# Fitting a minibinder to a Staphylococcus phage protein

A protein surface rich in charged and polar groups is already well served by water, and a binder must pay for each water molecule it displaces. That is the problem at this site on a Staphylococcus phage protein, where strands bearing valine, threonine and basic residues adjoin loops containing lysine, asparagine and aspartate.

Target sequence: MLTTIKQSDNNVKYNKQKNRITVQALTTDKPVEMGTTQTVDPNYQTFKTYELDNNVFQALKDNDNLCVMLDNNKDSNILASIHRGNLTVVVNKGLYGLSIEVDDKPIMQEFIKLVQQNKVKSVQIYTDEVTSMNKLIEKIGKIKAISINTR

Starting minibinder, 65 residues: MTLKELVKLAGKRKIKVNGPNLEMGFETDENGKTWLWYRDLDDDDPDAIHYIPLSSAKNHFKRYL

This is the structural model for those sequences.
Amino acid sequence: MLTTIKQSDNNVKYNKQKNRITVQALTTDKPVEMGTTQTVDPNYQTFKTYELDNNVFQALKDNDNLCVMLDNNKDSNILASIHRGNLTVVVNKGLYGLSIEVDDKPIMQEFIKLVQQNKVKSVQIYTDEVTSMNKLIEKIGKIKAISINTR
Amino acid sequence: MTLKELVKLAGKRKIKVNGPNLEMGFETDENGKTWLWYRDLDDDDPDAIHYIPLSSAKNHFKRYL
């Protein structure tokens, strides 16, 4: 069973000089929507609103199998992954961030256009376990995948 | 690039070897897994610490070295 956590209005920046896209995937200063699904079908997920504990990201920097998709599209090339080496994780106080090295693949070029058009609406993570109490998420388990959503 | 070469580069505060100006090092987590961390000293946010496992570091850095 996968748990999904989604946050909207994410800061996404394209640094052309460094050939890099940075994404604030989750920040503790905004609420998130959390859902539980037996299947990975984003059209039928239900979500409830939660706050994030200020220290929730302290253990998350050590995810070694992470990949990033565009609009939950697992049938296309992924945008980035730790194993490919074009994804790194940036963890600060109150921030779980992604740094994506741009390549010449068609899906990356489309993603750059979407970023420049301000079309990114949310970031959704998929994780195996979440600990919460009274609408506060205290711990996020291993992140299995991330989708950057434009719809 | 080998792990030993990455360690040698990480022992320097400022490195310009056909690539970005990086400060880097190693961090071992509570599960015994070792991570390469780095800061890009010429980036818009030079205090941002990037984490990558050693198994992926070669692919990450091959465009620079």

All structures and binding effects described here are computed, not measured. Each mutant is built on, and compared with, the best design so far, called the incumbent. Residues belong to the binder unless labelled as the target's.

## Mutant 1: K33Y and I52S

K33 lies in strand 3 and I52 in strand 4. The starting design has no reliable placement on the target, so their contacts are unknown. After these swaps, the binder is predicted to hold the target more loosely than the incumbent does. Its placement also remains uncertain, leaving no contacts to explain the decline. Neither swap is kept.

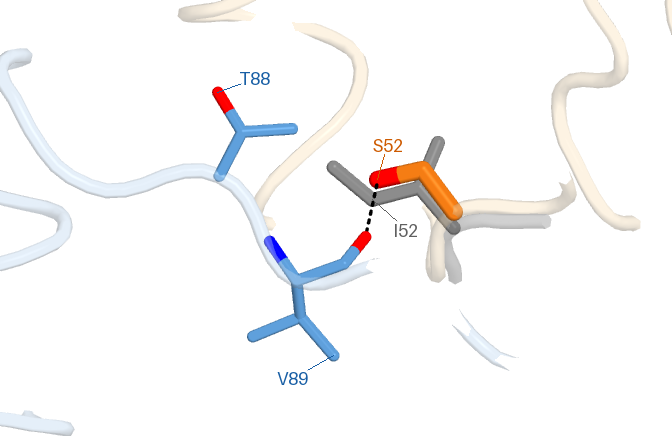
I52S near target T88 and V89, with the old binder laid onto the new pose, the old side chain gray, the new one orange and target residues blue. Only one of the repeated predictions is pictured each time, with dashes for its possible hydrogen bonds; the discussion ignores those that don't recur across predictions.

## Mutant 2: R63S and Y64S

Two large side chains in helix 2, neither with established partners, shrink to serine. The predicted effect is to reduce binding. Lost reach could be responsible, but the mutant has no dependable pose in which to check this. The starting design stays.

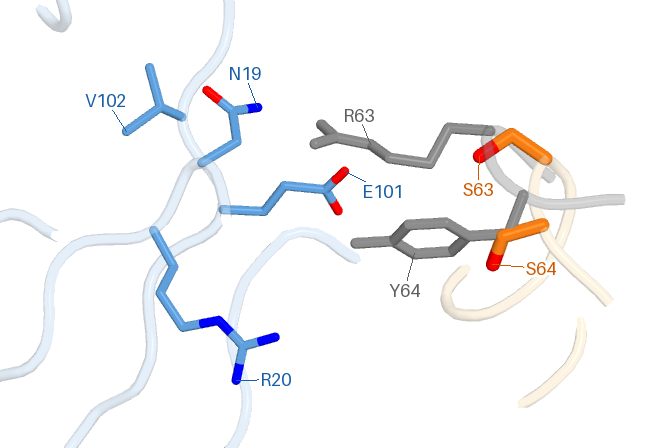
R63S and Y64S with target N19, R20, E101 and V102.

## Mutant 3: I49W and R63K

Strand 4 receives a bulky indole, while helix 2 trades one positive side chain for another. The original contacts are again unknown. This mutant's computed binding is weaker than the incumbent's. With the complex still unresolved, neither swap can be singled out, and both are dropped.

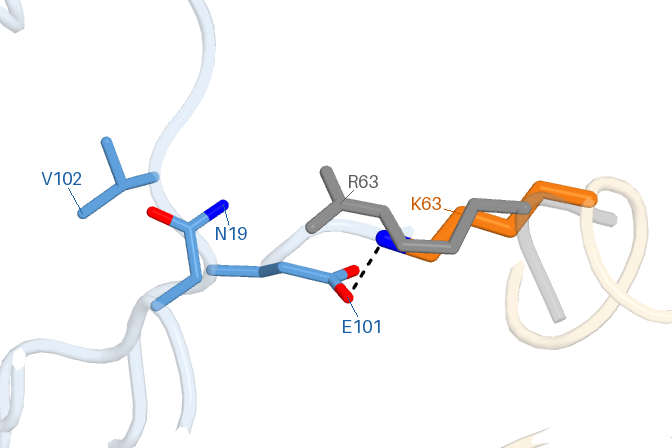
R63K with target N19, E101 and V102.

## Mutant 4: Y51I and H60S

These swaps remove a ring from strand 4 and another from helix 2, neither with assignable contacts. Of the two designs, the better predicted binder is the incumbent, which stays. The mutant finds no definite pose, so the cause remains open.

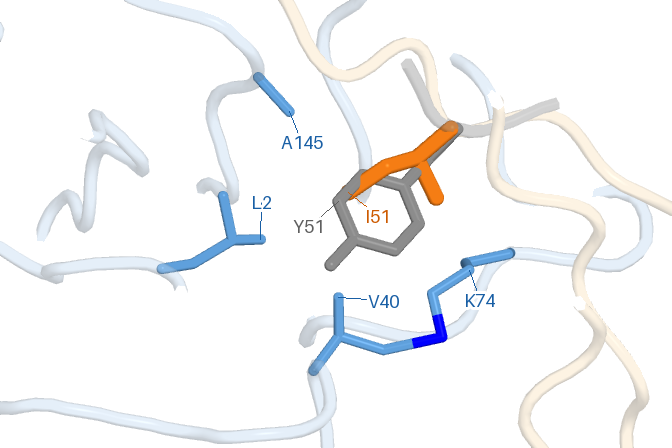
Y51I with target L2, V40, K74 and A145, the old binder laid onto the new pose.

## Mutant 5: W35I

W35 in strand 3, its partners unknown, becomes a smaller, branched isoleucine. After this swap, the binder is predicted to grip the target far more tightly, and the mutant becomes the incumbent.

A well-defined complex now appears, with I35 resting against target K61 and D62. As the only swap, W35I earns the credit. Isoleucine favors strand geometry and probably fits beside this target loop where an indole is too bulky.

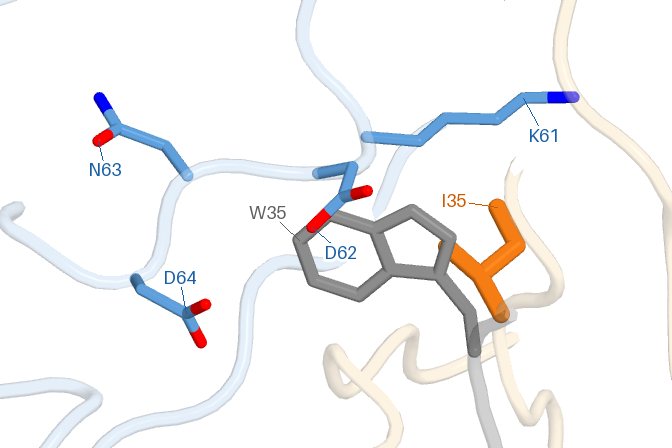
W35I with target K61, D62, N63 and D64.

## Mutant 6: I35Y, I52Y and N59L

I35 contacts target K61 and D62, I52 lies against target T88, and N59 in helix 2 hydrogen-bonds to the backbone of target H83. Together the swaps sharply reduce predicted binding, and all are discarded.

The defined pose disappears. Y35 may recreate the crowding suspected for tryptophan, but Y52 also adds bulk, and leucine's side chain cannot supply the hydrogen bond made by N59.

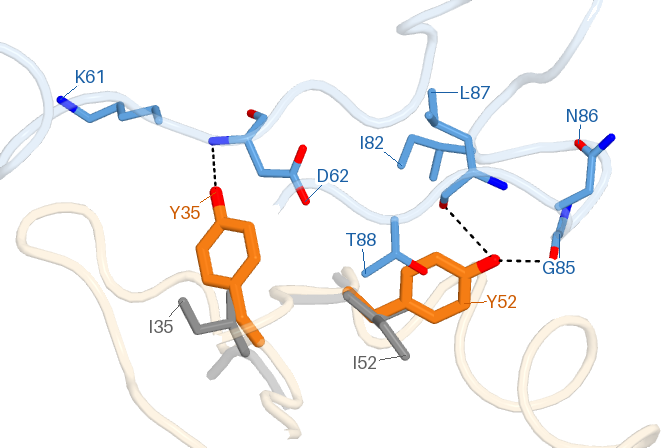
I52Y and I35Y with target K61, D62, I82 and G85 through T88.

## Mutant 7: P46E, I49E and I52Y

Loop residue P46 has no lasting target contact. In strand 4, I49 pairs its backbone with that of target V91, and I52 meets target T88. Modelled binding for this mutant is much weaker, so the incumbent stands.

No reliable pose survives. I52Y is shared with the previous mutant, which suggests limited room near target T88, although the two glutamates could also contribute.

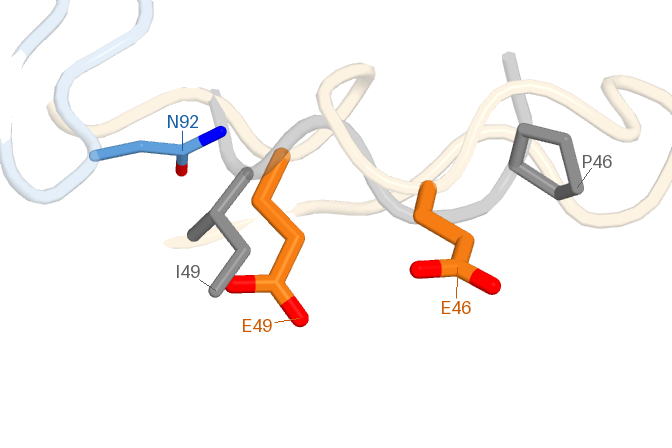
I49E and P46E with target N92, the mutant laid onto the earlier design's pose.

## Mutant 8: E30A, D40Q and P53Y

Loop residue E30 touches target A59, and D40 in strand 3 forms salt bridges with target K18 and R20. P53 in strand 4 nestles among target D62, D64 and I82. Between mutant and incumbent, the incumbent is by far the better predicted binder and is retained.

The mutant cannot be placed reliably. Neutralizing D40 removes its ion pairs, and tyrosine may overfill the space around position 53; either could account for the loss.

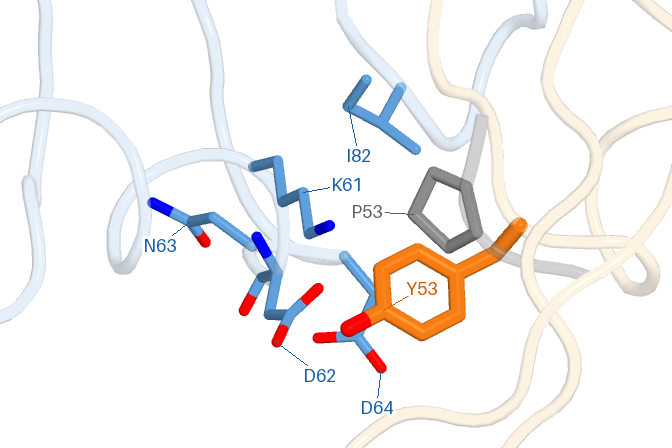
P53Y with target K61 through D64 and I82.

## Mutant 9: D42E and P53V

Loop residue D42, which only grazes target K18, grows by one carbon. P53, against target D62, D64 and I82, becomes valine. After these swaps, the binder is expected to hold on far more loosely, and neither is kept.

The pose is again undefined. Since D42E preserves charge at a marginal contact, suspicion falls on P53V. Both replacements at 53 accompany large losses, hinting that proline's ring or backbone constraint matters, though neither is tested alone.

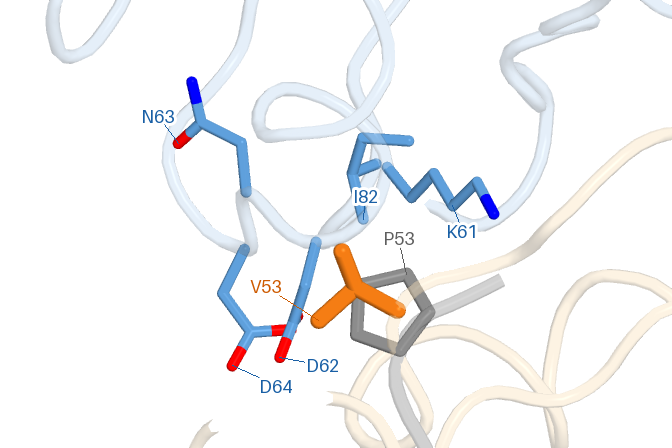
P53V with target K61 through D64 and I82, the mutant laid onto the earlier design's pose.

## Mutant 10: P20V and I49E

P20 in strand 2 has no persistent partner on the target, while I49 shares a backbone hydrogen bond with target V91. What these swaps do is boost predicted binding, and both pass into the new incumbent.

V20 brushes target K18. E49 keeps the bond to target V91, packs against target N92 and hydrogen-bonds to it through its own backbone. Elsewhere, K33 gains a salt bridge with target D64, while E30 leaves target A59 and R63 loses its salt bridge with target E101. Removing proline may regularize strand 2, but the two contributions cannot be separated.

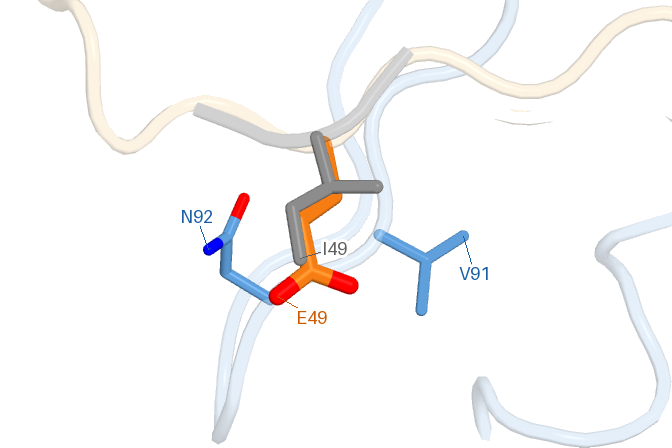
I49E with target V91 and N92.

## Mutant 11: E49L

E49, in contact with target V91 and N92, becomes nonpolar leucine. This mutant's computed binding is on par with the incumbent's, so E49 stays.

L49 gives up the packing against target N92 but retains both backbone hydrogen bonds. The position apparently works mainly through its backbone and does not require a negative charge.

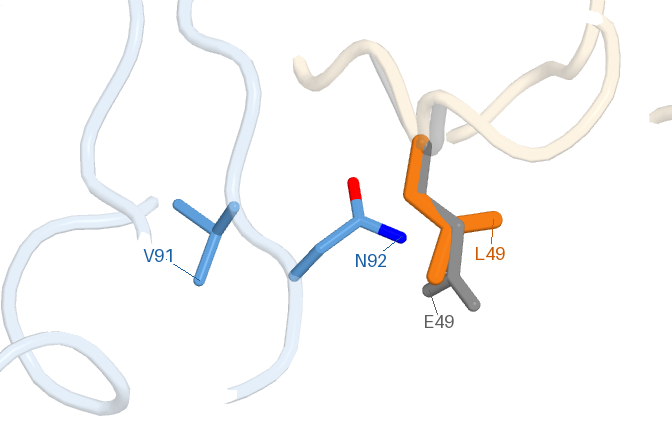
E49L with target V91 and N92.

## Mutant 12: V17L, L22F and Y38F

V17 in strand 1 and L22 in strand 2 make no consistent target contact, and Y38 in strand 3 just reaches target T88. Of the two designs, the better predicted binder is the mutant, which becomes the incumbent.

F38 now packs against target T88, while E49 stops packing against target N92. Shedding the hydroxyl may let the ring settle against the threonine's methyl group. L17 and F22 still lack target partners, so any help from them probably comes through the binder's fold.

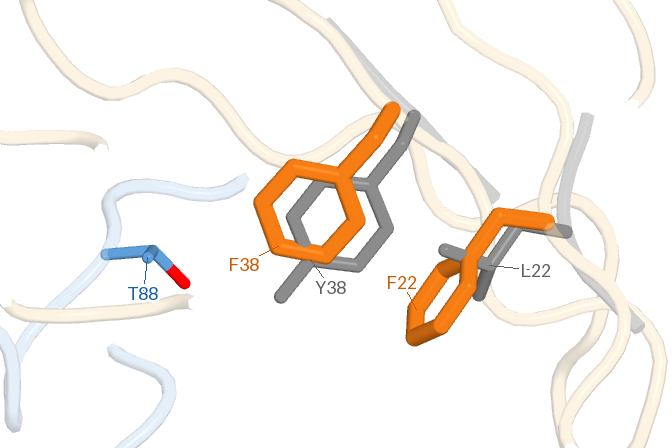
Y38F and L22F with target T88.

## Mutant 13: V20W

V20, in glancing contact with target K18, becomes tryptophan. After this swap, the binder is predicted to hold the target more loosely, so valine remains.

W20 does pack against target K18, and contacts alone therefore do not explain the decline. The indole may disturb that lysine's pairing with D40. More contact need not mean better predicted binding.

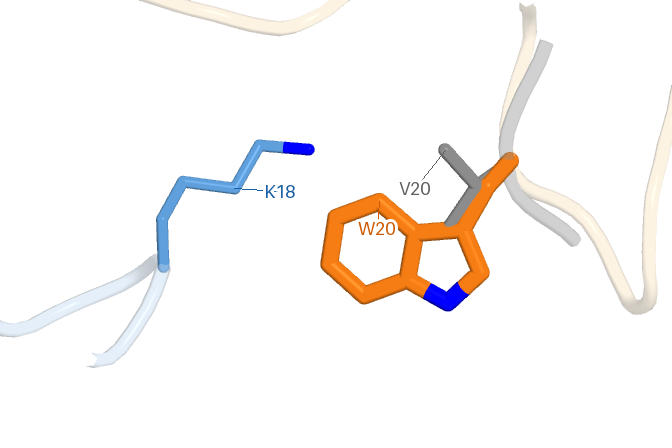
V20W with target K18.

## Mutant 14: F38Y and D43N

F38 lies against target T88. Loop residue D43 hydrogen-bonds to target N15 and forms a salt bridge with target R20. The swaps greatly reduce modelled binding and are discarded.

The complex loses definition. Earlier incumbents held a pose with Y38, so D43N is the likelier cause: asparagine can hydrogen-bond but cannot form an ion pair. The restored hydroxyl may add to the cost.

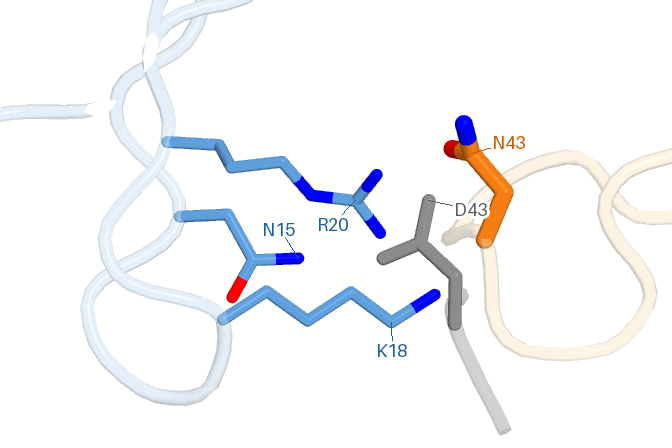
D43N with target N15, K18 and R20.

## Mutant 15: N18K and K58V

Neither N18, in a loop, nor K58, in helix 2, steadily engages the target. Predicted binding for this mutant is about level with that of the incumbent, which stays. The new side chains find no target partners either, which probably explains the indifference.

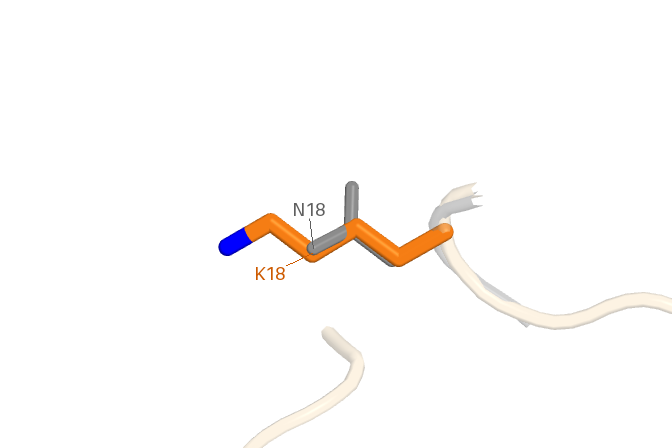
N18K, with no target residue close enough to be drawn.

## Mutant 16: E27Q, K33L and F38H

E27 in strand 2 forms a salt bridge with target K61, K33 bridges to target D62 and D64, and F38 contacts target T88. Of the two designs, the incumbent is much the better predicted binder, and it is retained.

The mutant has no dependable placement. Two complementary charges vanish beside one target loop, and a nonpolar ring becomes polar. Each is a plausible cost, but none is isolated.

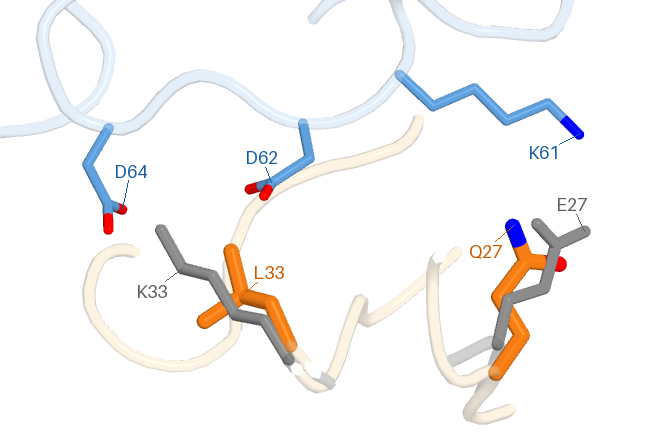
K33L and E27Q with target K61, D62 and D64, the mutant laid onto the earlier design's pose.

## What the target asks of a binder

The best design overall is mutant 12, carrying V17L, P20V, L22F, W35I, Y38F and I49E. Its predicted binding is far stronger than that of the starting design.

Final sequence: MTLKELVKLAGKRKIKLNGVNFEMGFETDENGKTILWFRDLDDDDPDAEHYIPLSSAKNHFKRYL

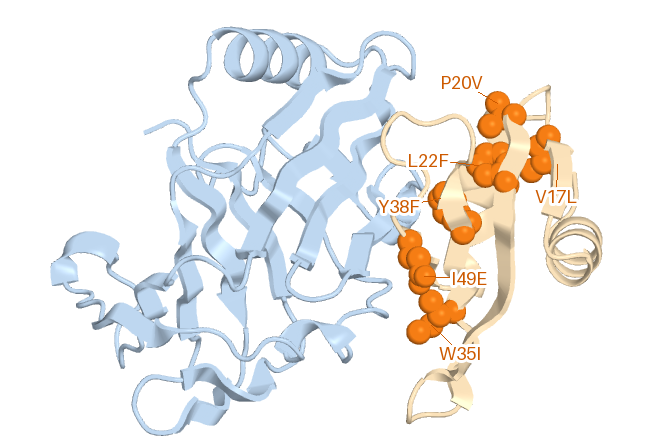
The final complex, with the target pale blue, the binder pale orange and side chains that differ from the start as orange spheres.

The predictions favor an interface built on strand pairing, with the backbones of E49 and Y51 bonded to target V91 and V89. Position 49 accepts glutamate or leucine about equally. Around this pairing they favor closely fitted nonpolar side chains: I35 against target K61 and D62, F38 and I52 against target T88, and P53 beside target I82. Isoleucine at 35 has the clearest individual support.

Complementary charges flank the packing. In the model, acidic E27 meets target K61, basic K33 meets target D62 and D64, and acidic D40 and D43 serve the target's K18 and R20 patch. Helix 2 adds hydrogen bonds from S55 and S56 to target D64, from N59, H60 and R63 to the target backbone at H83 and G85, and from Y64 to target R20.

The predictions disfavor tryptophan at 20 or 35. With less certainty, because the swaps come in groups, they also disfavor tyrosine at 35 or 52, polar rings at 38, replacing P53, and neutralizing the charges at 27, 33, 40 and 43.